# Side-chain substitutions in a nanobody designed against the toxin RelE

The starting design was a 122-residue nanobody directed at RelE, a bacterial addiction module toxin. All structures and binding outcomes described here were computed, and none was measured by experiment.

Target sequence: MYSVLYTREAKESIGRLSLKKKRQIKAAVERIACNPAIGKYLTGDLKGLLSYRSGDYRIIYRIYHKEITVIIVTVAHRKDVYK

Starting nanobody: QVQLQESGGGLVQAGGSLRLSCAASGTTFRIRFMGWYRQAPGKEREFVATIFESGETEYADSVKGRFTISRDNAKNTVYLQMNSLKPEDTAVYYCAVAVYYDDDWFATKAYWGQGTQVTVSS

This is the structural model for those sequences.
């Protein structure tokens, strides 16, 4: 179980969501905190980040193993173009 | 700031049952979700089960149908009922809790217990 922190960008992106979608993202973040390895490692310019799919959204995060902490970097709609 | 006390570990025959308990104490805190993890000798720590604030649960595939997680919010206590125990369930079992961080309603801090030994003999 990892501690969870959010970047400003992640808070802003989640803040724009409907209440129902916020609850969906909250539940997905809880699963990530319990077992951060459930996400998929990204490559290229996003190397070192992980992606977890929750419905139409992707949660992008980083694991800090020494601090036992996950940083939620951003939440993006799955149909959005390359980041 | 939050202290966890596990109990209920021990030695049991294969096919037997144990119930683990973990009580959270300390200064004012609000638990978001709670879980169990285990570490066998020579292996990495692995996820066992989680119970969320909603009451929804998740289990590792290796324990589904045999283990049941539950919580008592009034006592800030999480339980793990372990049935049909196998020798491969032998491990140190760790309790963990995620507590709300007071400034961010989505941010949490995780706390860990010291662990309790479970040994399943064949």
């Amino acid at each position: 179980m990892y501690s969870v922190l959010y970047t400003r960008e992640a808070k802003e992106s989640i803040g724009r969501l409907s209440l129902k979608k916020k609850r969906q993202i909250k539940a997905a973040v809880e699963r990530i905190a319990c077992n951060p390895a459930i996400g998929k490692y990204l490559t290229g310019d996003l190397k070192g980040l992980l992606s977890y799919r929750s419905g139409d959204y992707r949660i992008i995060y980083r694991i800090y193993h020494k601090e036992i902490t996950v940083i939620i970097v951003t939440v993006a709609h799955r149909k959005d173009v390359y980041k | 700031q939050v202290q966890l006390q596990e109990s209920g570990g021990g030695l049991v025959q294969a096919g037997g049952s144990l119930r683990l308990s973990c009580a959270a104490s300390g200064t004012t805190f609000r638990i978001r979700f709670m879980g169990w993890y285990r570490q066998a000798p020579g292996k990495e720590r692995e996820f066992v089960a989680t119970i969320f604030e909603s009451g929804e649960t998740e289990y590792a595939d290796s324990v589904k149908g045999r283990f049941t997680i539950s919580r008592d919010n009034a006592k800030n206590t999480v339980y793990l009922q372990m049935n049909s125990l196998k020798p491969e369930d032998t491990a140190v079992y760790y309790c963990a809790v995620a507590v709300y961080y007071d400034d961010d309603w989505f941010a949490t801090k995780a706390y860990w217990g010291q662990g309790t030994q479970v040994t399943v003999s064949s």

Residues are numbered sequentially along each chain, without an antibody numbering scheme. The nanobody's CDR1 and CDR2 loops lay against a target helix carrying Lys26, Glu30, Arg31 and Cys34. CDR3 ran beside the target's first strand, where nanobody Thr108 and Ala110 hydrogen-bonded through their backbones to target Val4 and Ser3. Nanobody Phe33, Tyr37, Ala96, Ala110 and Trp112 surrounded target Met1.

Each mutant was compared with the parent sequence, meaning the best design up to that point.

## 1. Aspartate 102 to glycine

Asp102, in the nanobody's CDR3, had no steady contact with the target. In the glycine mutant, predicted recognition of RelE improved, and this became the parent sequence.

Gly102 made no steady contact either, so the interface offered no direct explanation. Glycine removes a charge and permits unusual backbone angles, which may have helped the loop settle.

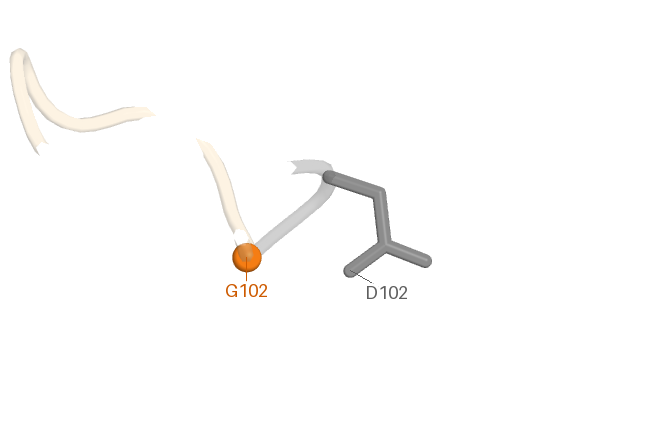
Aspartate 102 to glycine, with no target residue near enough to draw; close-ups show the old side chain in gray, the new in orange and target residues in blue. Throughout, dashed lines are the polar contacts of just the one model drawn; the text follows the consensus of the predictions, so the two can differ.

## 2. Threonine 28 to isoleucine

Thr28, in CDR1, also lacked a lasting contact with RelE. The substitution probably left the nanobody binding less tightly, according to the prediction, and was discarded.

Ile28 found no partner. Nanobody Glu53 no longer lay near the like-charged target Glu30, but that should have helped, so the contacts did not account for the loss.

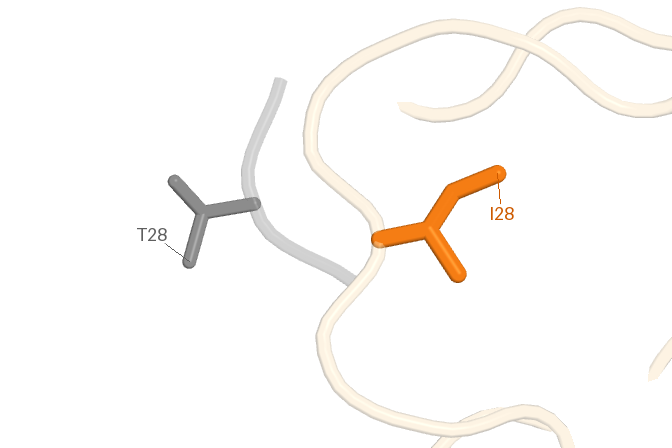
Threonine 28 to isoleucine, with the old binder superimposed on the new pose and no target residue near enough to draw.

## 3. Phenylalanine 33 to isoleucine and threonine 108 to leucine

Phe33, in CDR1, packed against target Met1, Glu30, Ala33 and Cys34, while Thr108, in CDR3, paired its backbone with target Val4. The double mutant was predicted to be affinity-enhancing and became the parent sequence.

Ile33 retained those neighbors except Ala33. Leu108 kept the backbone bond and added side-chain packing against Val4. Nanobody Ala98 now reached target Met1, and nanobody Tyr100 rested on target Lys26 and hydrogen-bonded to target Glu30. Lys26 lost both its salt bridge with nanobody Glu53 and its like-charged neighbor, nanobody Arg32. A closer nonpolar fit plausibly helped, although neither substitution could be credited alone.

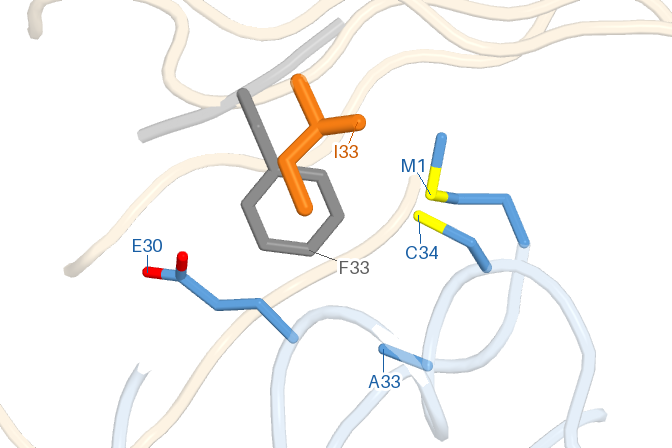
Phenylalanine 33 to isoleucine, with target Met1, Glu30, Ala33 and Cys34.

## 4. Valine 99 to phenylalanine

Val99, in CDR3, did not steadily touch RelE. Predicted recognition by the mutant was about equal to that of the parent sequence, which was retained.

The larger ring did not engage the target either. Nanobody Phe106 gained packing against target Lys11, while nanobody Asp104 lost its salt bridge to that lysine, an exchange of little apparent consequence.

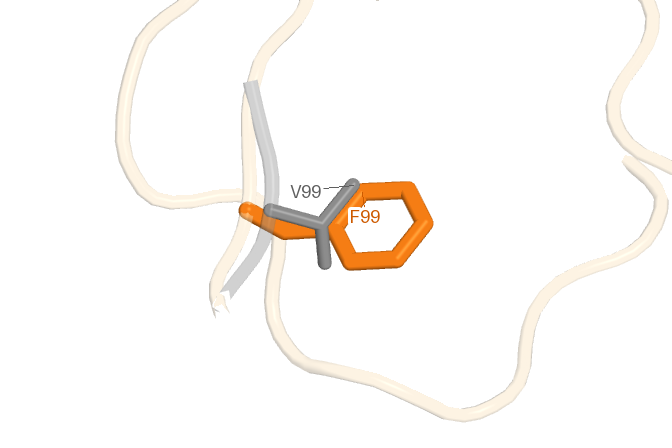
Valine 99 to phenylalanine, with no target residue close enough to show.

## 5. Tryptophan 105 to tyrosine and alanine 110 to isoleucine

In the parent's CDR3, Trp105 lay against target Lys26. Ala110 packed on target Met1 and Tyr2, and its backbone hydrogen-bonded to target Ser3. The modelled mutant bound far less tightly and was rejected.

Tyr105 touched target Ile14 and Lys22 instead of Lys26. Ile110 packed against target Met1, Tyr2 and Ser3 but lost the hydrogen bond. Nanobody Ala98 parted from Met1, and nanobody Trp112 lost both its bond to the Met1 backbone and its contact with target Ile68. A branched side chain may have crowded the target's N-terminus, but the substitution at 105 could also have been responsible.

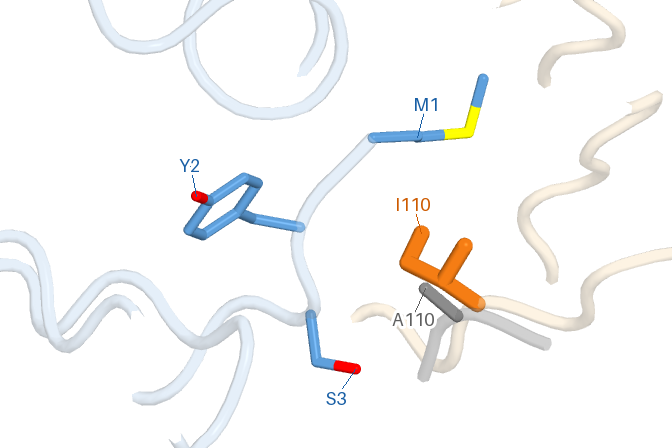
Alanine 110 to isoleucine, with target Met1, Tyr2 and Ser3.

## 6. Glutamate 53 to serine and alanine 107 to arginine

Glu53, in CDR2, no longer had a steady partner, and Ala107, in CDR3, only grazed target Val4 and Leu5. This mutant was predicted to be affinity-preserving and was not carried forward.

Ser53 remained unengaged, while Arg107 packed against Leu5. Arginine's long stem can cover a nonpolar neighbor, but the added contact brought no evident gain.

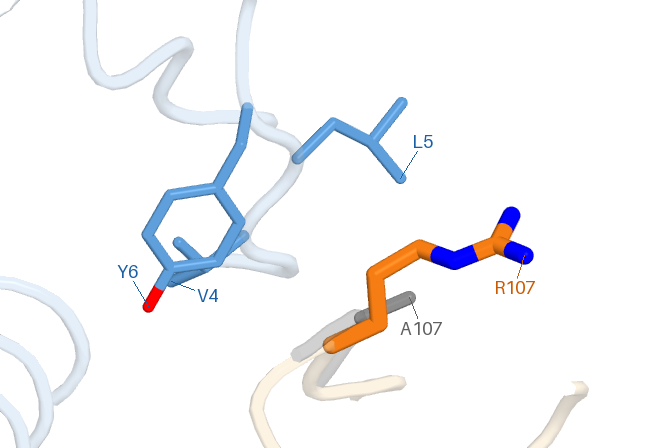
Alanine 107 to arginine, with target Val4, Leu5 and Tyr6.

## 7. Glutamate 58 to asparagine

Glu58, in CDR2, packed against target Arg31 and formed a salt bridge with it. With asparagine, computed recognition roughly matched that of the parent sequence, which stayed in place.

The shorter, neutral Asn58 made no steady contact. Surface salt bridges compete with water and often contribute little, which may have been true here.

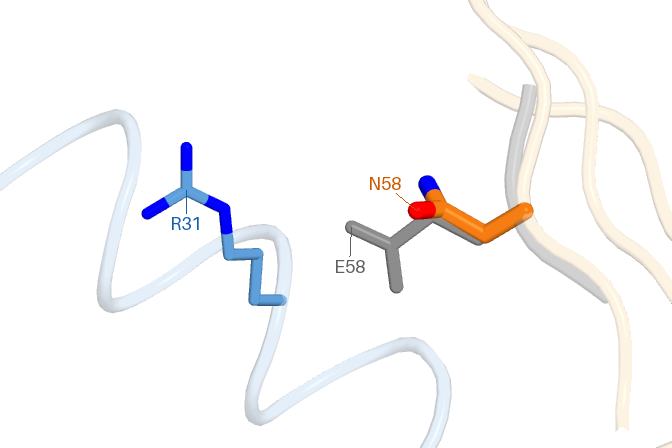
Glutamate 58 to asparagine, with target Arg31.

## 8. Glutamate 53 to serine

The substitution of the unpartnered Glu53 was next made alone. It probably left the nanobody binding about as tightly, as judged by the model, and was not kept.

Ser53 again had no lasting contact, suggesting that neither charge nor length mattered much here.

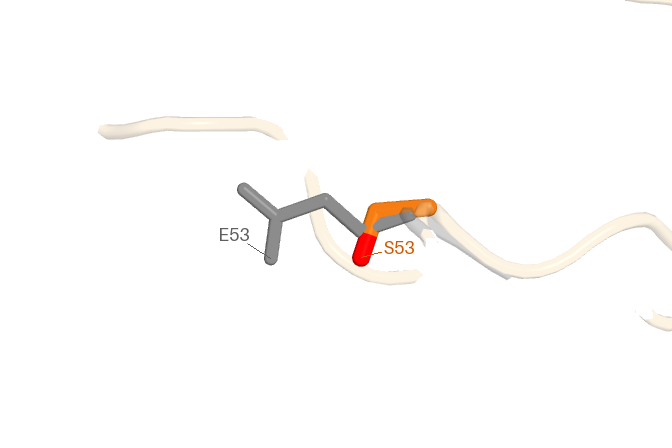
Glutamate 53 to serine, with no target residue within drawing range.

## 9. Glutamate 58 to threonine

Glu58, the partner of target Arg31, was replaced with a small, branched, neutral residue. The substitution was computed to be affinity-preserving, and the parent sequence stood.

Like asparagine, Thr58 lost contact with Arg31, strengthening the inference that this salt bridge was dispensable.

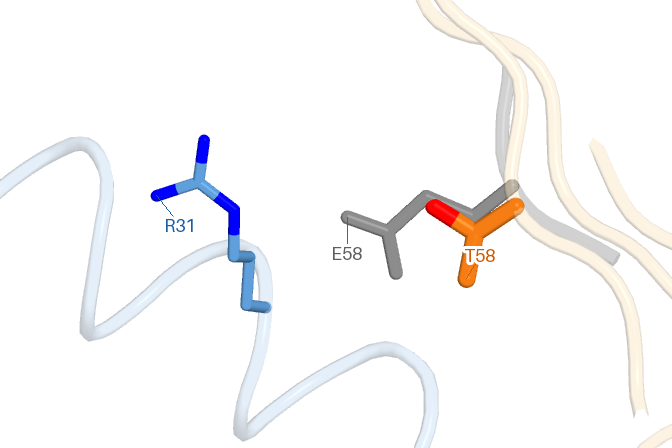
Glutamate 58 to threonine, with target Arg31.

## 10. Phenylalanine 52 to tyrosine

Phe52, in CDR2, lay across target Glu30, Arg31 and Cys34. In the tyrosine mutant, predicted recognition was essentially unchanged, so phenylalanine stayed.

Tyr52 only brushed those residues. Target Lys11 again traded nanobody Asp104 for Phe106, and nanobody Trp112 left target Ile68. Close packing at position 52 appeared not to be essential.

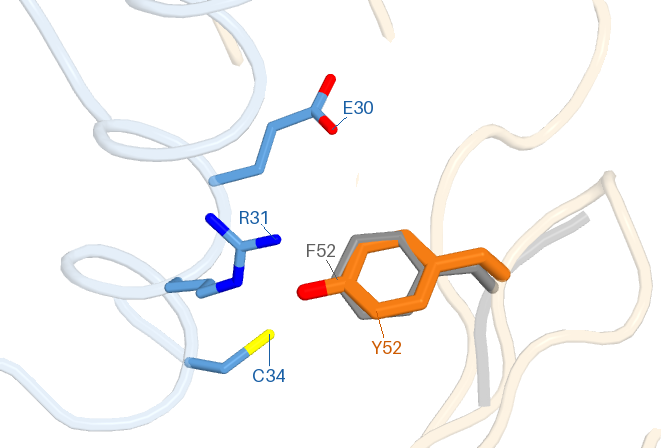
Phenylalanine 52 to tyrosine, with target Glu30, Arg31 and Cys34.

## 11. Leucine 108 to serine

Leu108 held target Val4 through both backbone hydrogen bonding and side-chain packing. Serine was predicted to leave the nanobody binding less tightly, and leucine was retained.

Ser108 preserved the backbone bond but lost the packing, and nanobody Trp112 lost target Ile68. Because that Ile68 contact also vanished in neutral mutants, the missing nonpolar cover on Val4 was the likelier cause.

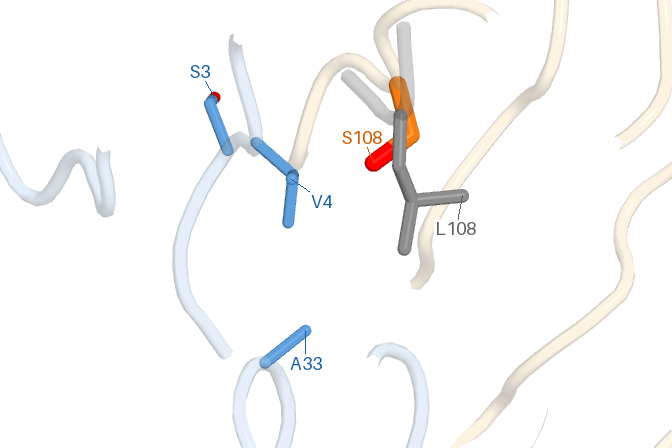
Leucine 108 to serine, with target Ser3, Val4 and Ala33.

## 12. Arginine 32 to histidine and phenylalanine 52 to tryptophan

Arg32, in CDR1, packed against target Glu30 and formed a salt bridge with it, while Phe52 covered target Glu30, Arg31 and Cys34. The pair of substitutions was modelled as affinity-preserving and was not adopted.

Both new residues hydrogen-bonded to Glu30 and kept their predecessors' packing. Their ring NH groups may have compensated for the lost salt bridge.

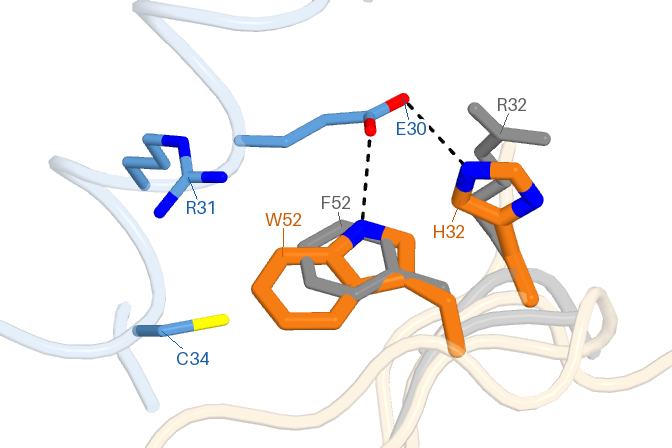
Phenylalanine 52 to tryptophan and arginine 32 to histidine, with target Glu30, Arg31 and Cys34.

## 13. Glutamate 56 to aspartate

Glu56, in CDR2, also formed a salt bridge with target Arg31. Predicted recognition by the aspartate mutant was on a par with the parent sequence, which remained.

Asp56 kept the charge but, being shorter, apparently could not reach Arg31. Nanobody Asp104 and Trp112 also released target Lys11 and Ile68, respectively. None of these contacts seemed critical.

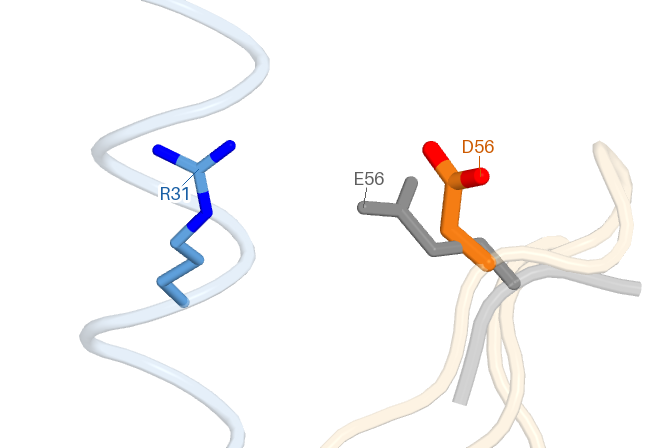
Glutamate 56 to aspartate, with target Arg31.

## 14. Phenylalanine 52 to glutamine

The ring of Phe52, which rested on the target helix, was exchanged for a flexible polar chain. The modelled nanobody bound about as tightly as before, and the substitution was set aside.

Gln52 made only glancing contact with target Glu30. Nanobody Phe106 shifted from target Ile14 to Lys11, which lost its salt bridge with nanobody Asp104. Position 52 seemed not to require an aromatic ring at all.

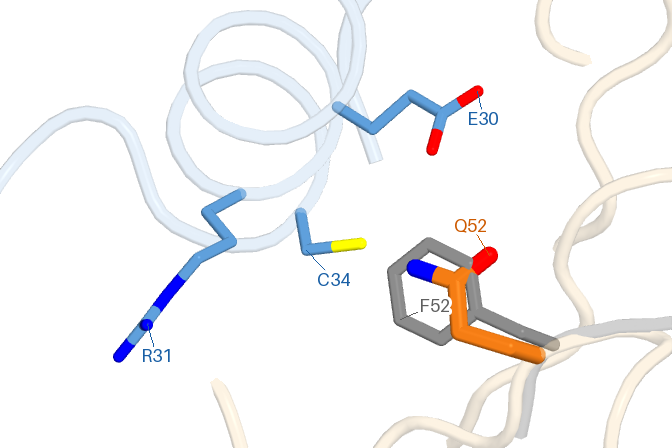
Phenylalanine 52 to glutamine, with target Glu30, Arg31 and Cys34.

## 15. Valine 99 to phenylalanine and alanine 107 to arginine

Val99 had no steady partner, and Ala107 lightly touched target Val4 and Leu5. Together, the substitutions were predicted to be affinity-preserving, and neither was kept.

Phe99 stayed unengaged, and this time Arg107 merely skimmed Val4. Target Lys11 once more exchanged nanobody Asp104 for Phe106. The added bulk apparently found little to grip.

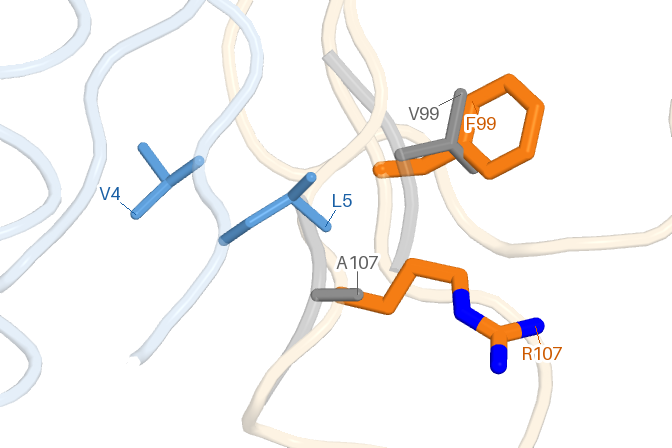
Alanine 107 to arginine and valine 99 to phenylalanine, with target Val4 and Leu5.

## 16. Glutamate 58 to tryptophan

Glu58, paired with target Arg31, was replaced by a large aromatic residue. Computed recognition was about equal to that of the parent sequence, which was kept.

Trp58 spread over target Arg31, Cys34, Asn35 and Ile38, while nanobody Phe106 and Trp112 lost target Ile14 and Ile68, respectively. Gains and losses may have cancelled, although the neutral results with asparagine and threonine suggested a position that simply mattered little.

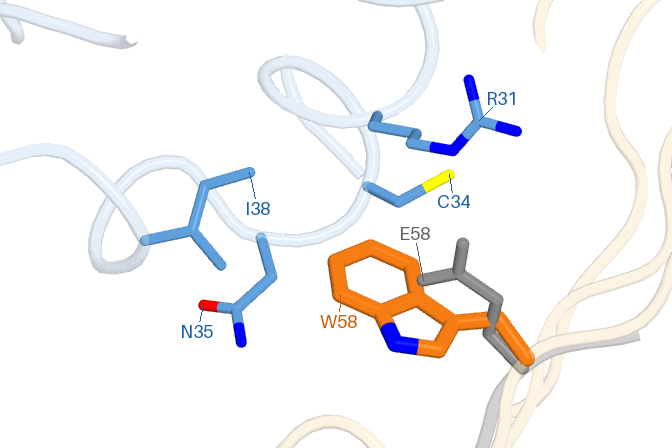
Glutamate 58 to tryptophan, with target Arg31, Cys34, Asn35 and Ile38.

## The resulting design

The best design was mutant 3, carrying aspartate 102 to glycine, phenylalanine 33 to isoleucine and threonine 108 to leucine. It was predicted to bind better than the starting nanobody, and its interface was modelled with confidence.

Final nanobody: QVQLQESGGGLVQAGGSLRLSCAASGTTFRIRIMGWYRQAPGKEREFVATIFESGETEYADSVKGRFTISRDNAKNTVYLQMNSLKPEDTAVYYCAVAVYYGDDWFALKAYWGQGTQVTVSS

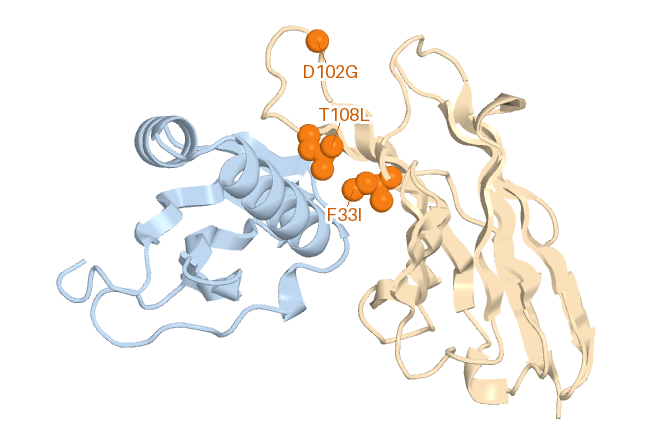
The final complex, with the target in pale blue, the nanobody in pale orange and the side chains that differ from the start as orange spheres.

## What the predictions favored against RelE

The predictions favored a close fit along the target's N-terminus and first strand. Nanobody position 108 did best with leucine, which added nonpolar packing to the backbone pairing with target Val4; small, polar serine was unfavorable. Nanobody Ile33, Tyr37, Ala96, Ala98, Ala110 and Trp112 enclosed target Met1, and nanobody Trp105 lay on target Lys26. Enlarging Ala110 while shrinking Trp105 was the change most to be avoided. Away from the contacts, the predictions preferred glycine to aspartate at nanobody position 102, and threonine to isoleucine at 28.

The charged face of the target helix was more permissive. Nanobody positions 52, 53, 56 and 58 tolerated every substitution tried, and salt bridges to target Arg31 and Lys11 could be lost with little predicted cost. Larger side chains at nanobody positions 52, 58, 99 and 107 brought no predicted gain.